Q: The target is a nucleotidyltransferase domain-containing protein from Chloroflexota, with this sequence: MPNQTVQQAIQMMVERLVARFDPEQIILFGSQARESANPASDVDLLVIMPFSGSKRAKQLEMRVALRDITIPKDIILATPDEVTRRRDIVGTIIRPALREGKVLYARSPE

The starting design is an 84-residue minibinder: MDEELRKRIIRFFKKFARRMRREAEEEGDDGEWNTVWPASQLDEDVIREIKRELGGDFVVERIKAEDDYFIVYLRLKKPEELEQ

Computed backbone of the complex, before any changes:
């Protein structure tokens, strides 16, 4: 167990987030999404889904669900509307995540 | 604790704090943020180092939840708190 690769950890995070929260998309961004990434880099995930109530409370739920995964990780939650509003705004996290990130999961249309 | 893991944890909190400052500037949101860690990774020495590295403009609180993890709450200090 302690010898999980970064890629195995990312796969576990995606599968668990999908199973528990049914997001629309999950995007890997930051240093792990760049071609020069190394295994020691943090894992940064943008999770796109609608939600009600507190964003911080929902993010906490997600972080608790992933608490057994020991690689330092960052979960950023955004609604689809927030993504639309911010995708072209320089200085936001969302813009570089969409431009440089790798889509790890996208919900299939029904 | 593995010294490389300790360094990664410190780097994570510094990056997280930088994002919190940006969000506060752009959104006017100085609310509480949280992060969750295995209890084995955030002993007293690590928390003390985090507080030192983040500087005096953050309030940092570690709360043990259940047997296996900590929640770390962070927020920016209010102006009246900066004089302390």
């Amino acid at each position: 167990m302690p010898n999980q690769t970064v890629q195995q950890a990312i796969q576990m995070m995606v599968e668990r987030l999908v199973a528990r929260f049914d997001p629309e998309q999950i995007i890997l961004f930051g240093s792990q999404a760049r071609e020069s990434a190394n295994p020691a880099s943090d894992v940064d995930l943008l999770v796109i889904m609608p939600f009600s109530g507190s964003k911080r409370a929902k993010q906490l739920e997600m972080r608790v669900a992933l608490r057994d995964i020991t690689i330092p990780k960052d979960i950023i939650l955004a609604t689809p509307d927030e993504v639309t509003r911010r995708r072209d705004i320089v200085g936001t996290i969302i813009r570089p995540a969409l431009r440089e990130g790798k889509v790890l999961y996208a919900r299939s249309p029904e | 604790m593995d010294e490389e893991l300790r360094k990664r944890i410190i780097r994570f909190f510094k990056k997280f704090a930088r994002r919190m400052r940006r969000e506060a500037e752009e959104e006017g949101d100085d609310g509480e943020w949280n992060t969750v860690w295995p209890a084995s990774q955030l002993d007293e020495d690590v928390i003390r180092e985090i507080k030192r590295e983040l500087g005096g403009d953050f309030v940092v609180e570690r709360i043990k939840a259940e047997d296996d993890y900590f929640i770390v709450y962070l927020r920016l200090k209010k102006p009246e708190e900066l004089e302390q």

How does it sit?

A: Its first helix runs past the target's A40, D42, P72 and D74. Its first and third strands meet a target helix bearing R56, L60, R63 and V64. All structures and binding outcomes here are computed, not measured.

Q: Would R11→F/Y69→L be preferred over the starting design?

A: No, predicted binding is far worse, with no reliable pose. Binder R11, in the first helix, only grazes target A40, while Y69, in the third strand, lies against target V64 and R67. Leucine may cover that patch less well than a ring, but either change could be responsible.

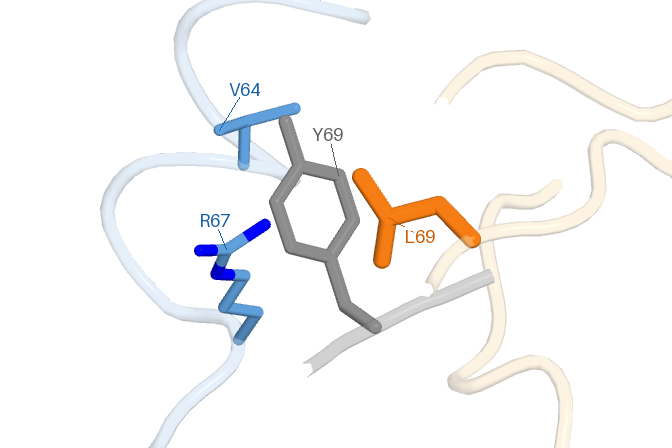
Y69→L near target V64 and R67, with the old side chain gray, the new one orange and target residues blue. The close-ups each come from a single predicted structure, whose polar contacts are dashed; some don't hold up in repeat predictions, and the text doesn't count them.

Q: Is K15→L/V36→A an improvement?

A: No, it is a predicted regression, and the pose becomes uncertain. Leucine cannot replace the first helix's salt bridges from K15 to target D42 and D44. Alanine also shrinks V36, which rests on target R63 and V64 from the first strand. Either loss could matter.

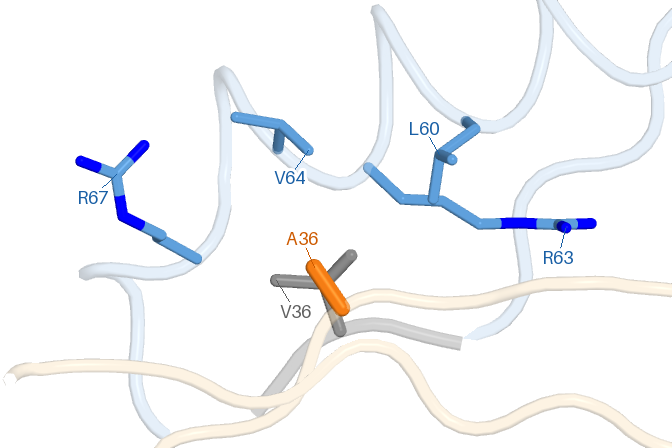
V36→A near target L60, R63, V64 and R67.

Q: Does binding drop after F16→Q/D68→S?

A: No, it is predicted to stay level. In the first helix, glutamine hydrogen-bonds to target D74, where the ring was packed. Serine gives up the binder loop's salt bridge to target R67. Binder D30 and E32 take over from D29 at target R56, which may help compensate.

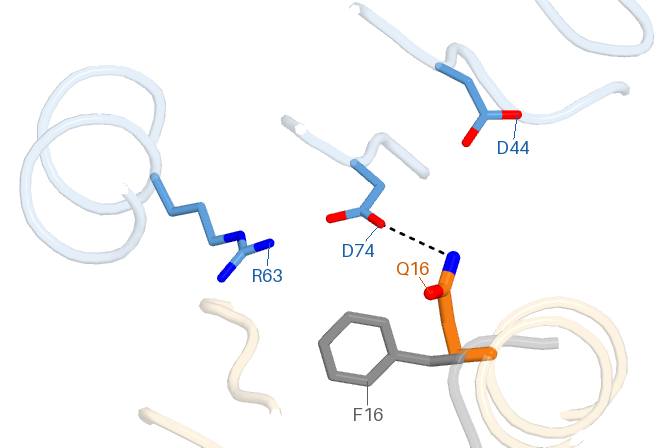
F16→Q near target D44, R63 and D74.

Q: Would E27→Q/V36→L bind any differently?

A: Yes, far more weakly in the prediction, with no dependable pose. Glutamine removes the charge that pairs E27, in the first helix, with target R86. Leucine may fit poorly in valine's place against the target helix, though the effects cannot be separated.

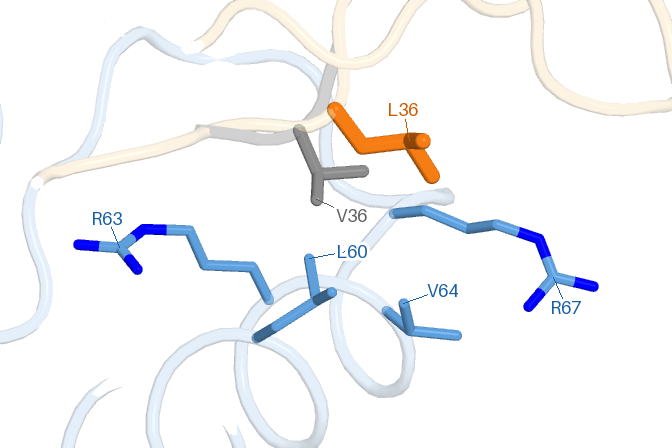
V36→L near target L60, R63, V64 and R67.

Q: Is R8→M/E32→F favored over the start?

A: No, neither is predicted to bind better. In the first helix, methionine keeps arginine's packing on target A40 and P72 but loses its hydrogen bond to A40's backbone. In the loop, phenylalanine leans on target R56, replacing a backbone hydrogen bond. Packing seems an adequate substitute.

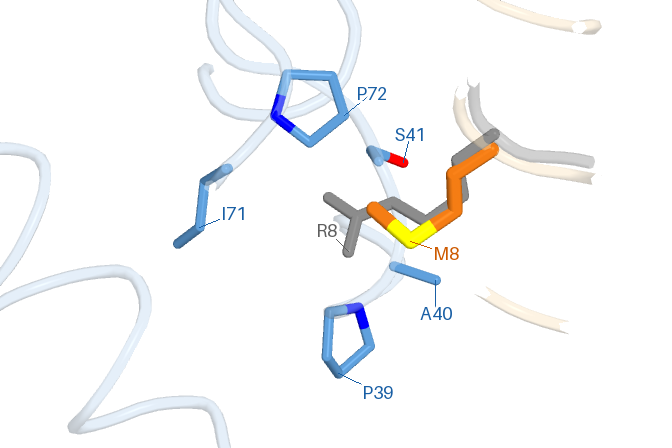
R8→M near target P39, A40 and P72.

Q: Does L5→K/Q41→H improve things?

A: No, computed binding is neither better nor worse. Position 5, in the first helix, has no lasting target contact with either residue. Binder Q41, in a loop, hydrogen-bonds to the backbone of target T70, and histidine rests against T70 instead, apparently an even trade.

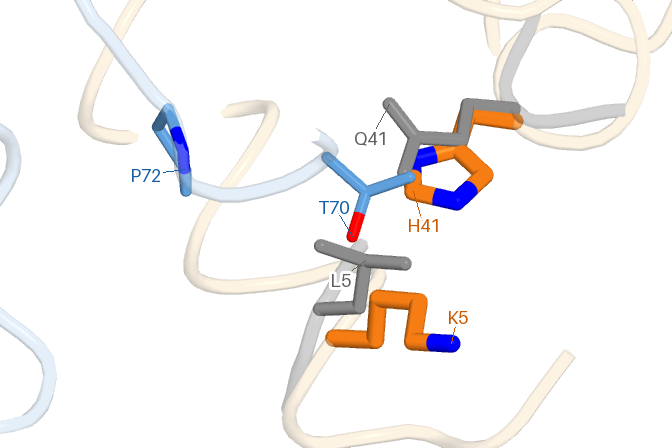
Q41→H/L5→K, with target T70 and P72.

Q: Does binding fall with F16→L/I71→A?

A: Yes, steeply in the prediction, and no convincing pose emerges. Binder F16 lies on target D74, and I71, in the third strand, on target L60. Since the design with glutamine at 16 holds level, suspicion falls on alanine being too short to reach L60.

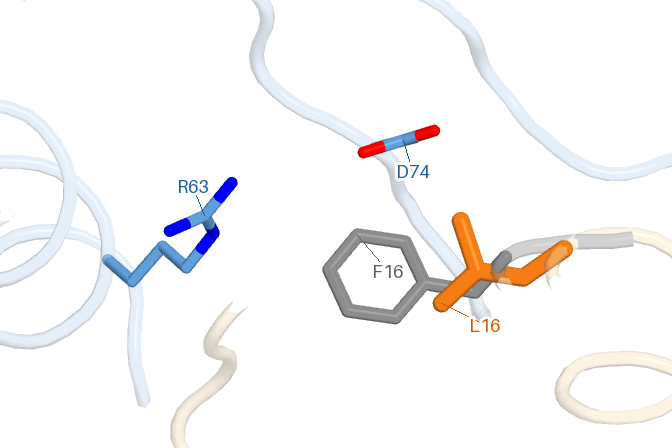
F16→L near target R63 and D74.

Q: Would R8→D/F16→M make a difference?

A: Essentially none is predicted. Aspartate only brushes target A40, and methionine hardly reaches target D74, so neither original side chain seems essential. Binder D30 and E32 again replace D29 at target R56, and binder D67 replaces D68 at target R67.

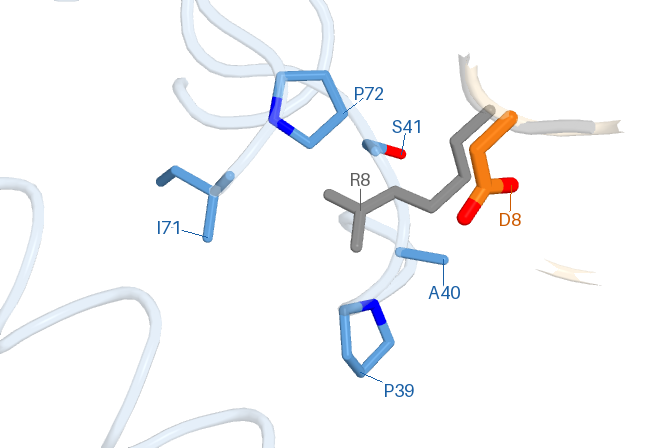
R8→D near target P39, A40 and P72.

Q: Would W37→K/P38→L be preferred?

A: No, the start is predicted to bind far better, and this design has no trustworthy pose. In the first strand, W37 lies against target P72, while P38 skims target R67 and T70. Losing the favorable tryptophan–proline pairing may hurt, as may losing the binder proline's rigidity.

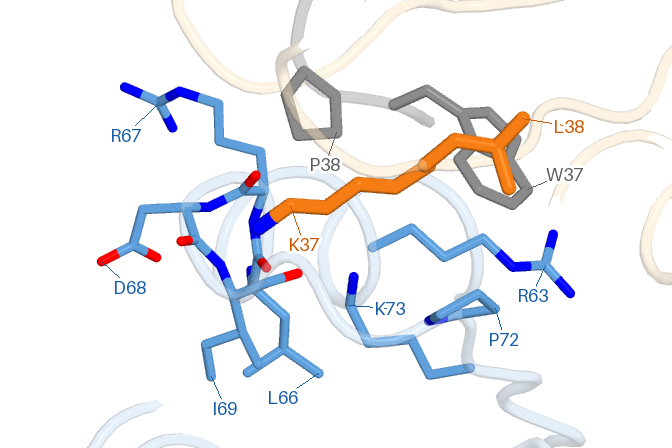
W37→K/P38→L laid onto the earlier design's pose, near target R63, R67 and P72.

Q: Is R19→E/V36→I a step forward?

A: No, it is a large predicted regression, without a settled pose. From the first helix, R19 forms a salt bridge with target D74 and packs against target I76 and I93. Glutamate would likely repel D74. Isoleucine at 36 is a milder change, but may also crowd the target helix.

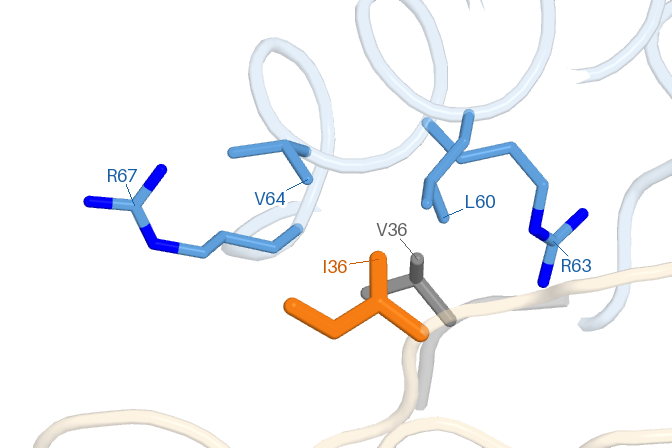
V36→I near target L60, R63, V64 and R67.

Q: Does D29→L/I71→A lower binding?

A: Yes, predicted binding falls sharply and the pose is unresolved. Leucine cannot keep loop residue D29's salt bridge to target R56, but other designs lose that bridge harmlessly. Both designs with I71→A fare badly, which again points to the hydrophobic contact with target L60.

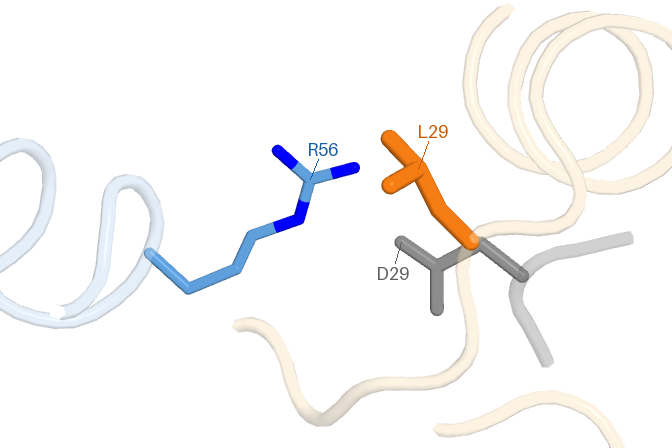
D29→L near target R56.

Q: Would E26→Y/D29→Y behave differently?

A: No, predicted binding is essentially unchanged. In the first helix, E26 barely meets target G91 and T92, whereas tyrosine packs against target I89 and hydrogen-bonds to the backbone of V90. Binder Y29 makes no stable contact, and neighboring D30 takes up target R56.

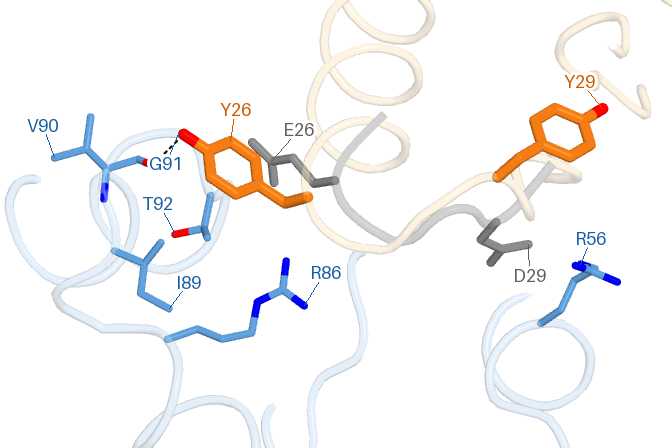
E26→Y/D29→Y near target R56, I89 and V90.

Q: Is E66→F/Y69→R preferable to the start?

A: No, it is predicted to be far worse, with no credible pose. Loop residue E66 only grazes target R67. The pair removes a negative charge near that arginine and puts a positive one in place of the ring resting on it, so repulsion is plausible.

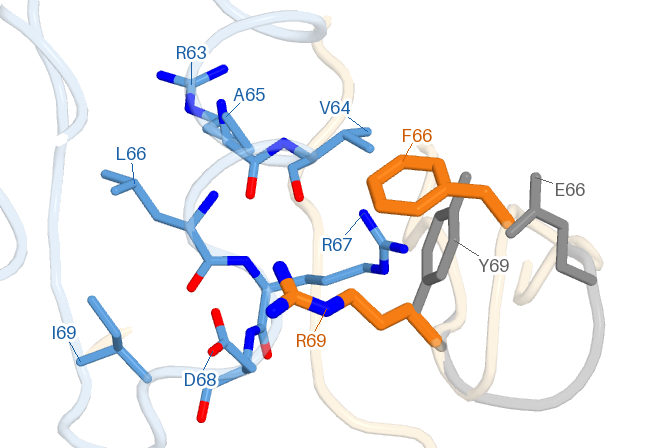
E66→F/Y69→R laid onto the earlier design's pose, near target V64 and R67.

Q: Does E23→M/W33→K improve binding?

A: Yes, it is a predicted improvement and becomes the current lead. In the first helix, E23 has no firm contact, but methionine packs against target I93, and binder E27 now touches target T92. Lysine gives up W33's first-strand contact with target R56, and binder D29's bridge to R56 goes too. The new hydrophobic contact may outweigh these losses, though neither change is tested alone.

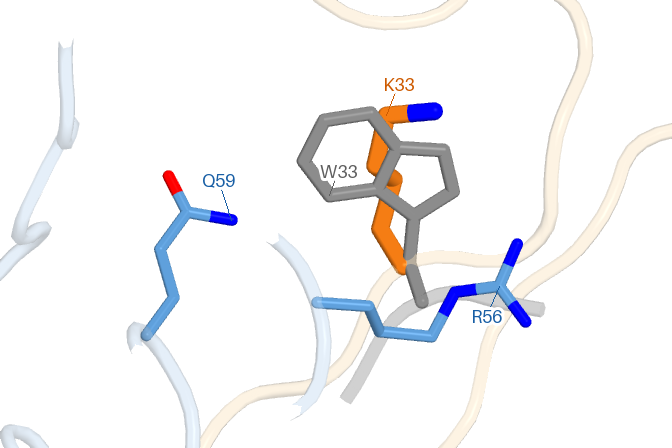
W33→K near target R56 and Q59.

Q: Does adding L5→E/R21→L to the current lead reduce binding?

A: No, predicted binding goes up, so both changes are kept. Neither of these first-helix positions holds a target contact before or after. Binder Q41 gains packing against target T70, but the contacts do not really explain the improvement.

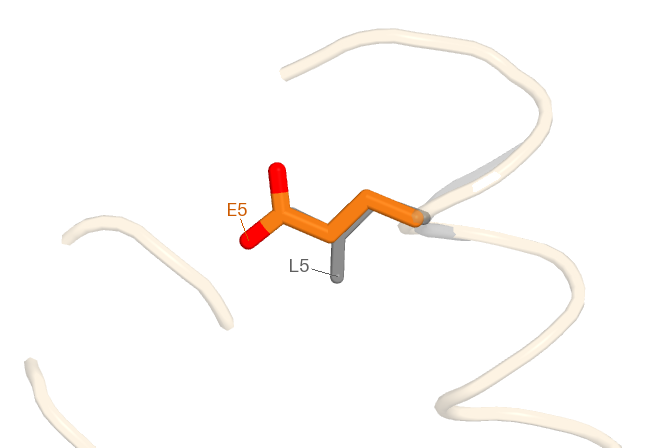
L5→E, with no target residue close enough to draw.

Q: Would R19→L/R22→W bind differently from the current lead?

A: Yes, far more weakly by prediction, with no clear pose. In the current lead, R19 bridges to target D44 and D74 and rests on target I93. Leucine cannot pair with those acids. Tryptophan also adds bulk further along the helix, where R22 just grazes target G91, so the blame may be shared.

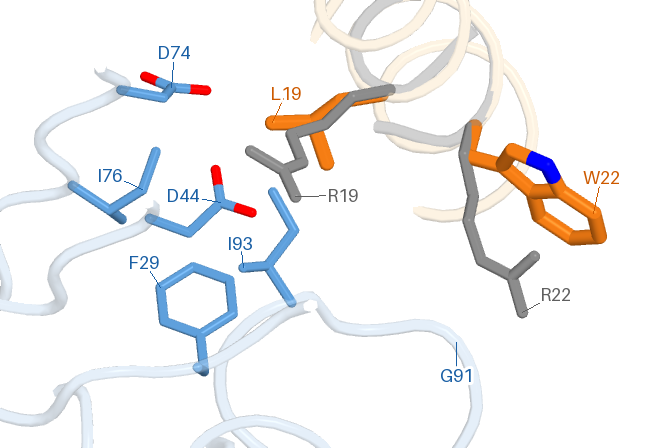
R19→L/R22→W laid onto the earlier design's pose, near target D44, D74, G91 and I93.

Q: Would E44→P/G56→K be preferred over the current lead?

A: Yes, it is predicted to bind better and takes the lead. Binder position 44, in the second helix, and 56, in a loop, have no persistent target contact before or after. An effect on the binder's own fold is possible, but the contacts offer no explanation.

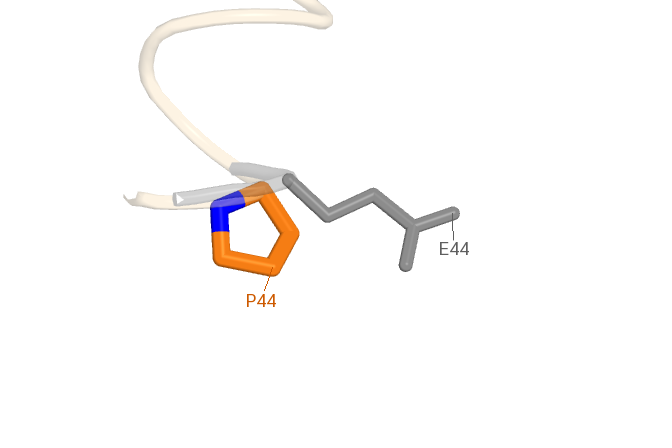
E44→P, with no target residue close enough to draw.

Q: Which design is best overall?

A: The one carrying L5→E/R21→L/E23→M/W33→K/E44→P/G56→K. It is predicted to bind far better than the start, with a confidently modelled interface.

Its sequence is: MDEEERKRIIRFFKKFARRMLRMAEEEGDDGEKNTVWPASQLDPDVIREIKRELGKDFVVERIKAEDDYFIVYLRLKKPEELEQ

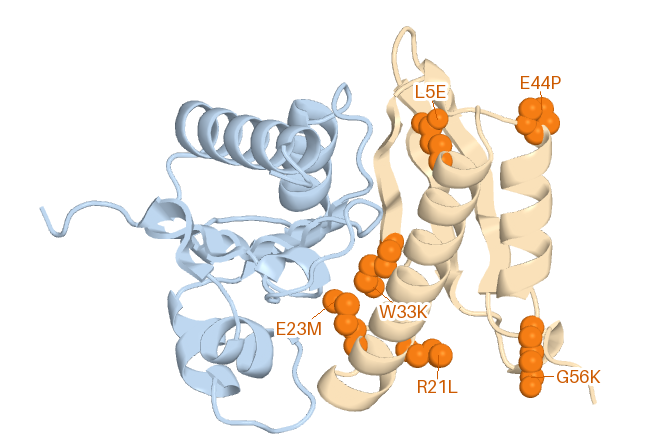
The final complex, with the target pale blue, the binder pale orange and side chains that differ from the start as orange spheres.

Q: What does this target want from a binder?

A: The predictions favor positive charges at binder positions 15 and 19, facing target D42, D44 and D74, and an acid at 27 for target R86. They favor hydrophobic packing by M23 on target I93, W37 on P72, I71 on L60, and V36 and Y69 around V64. Binder F12's packing around target P72 and N34's hydrogen bonds to target R63 persist but are untested. Binder positions 8, 16, 29, 32, 41 and 68 accept some variation.

Because the changes come in pairs, individual roles remain inferences. Still, the predictions argue against shrinking I71, replacing V36, W37 or Y69, and removing or reversing the charges at 15, 19 and 27.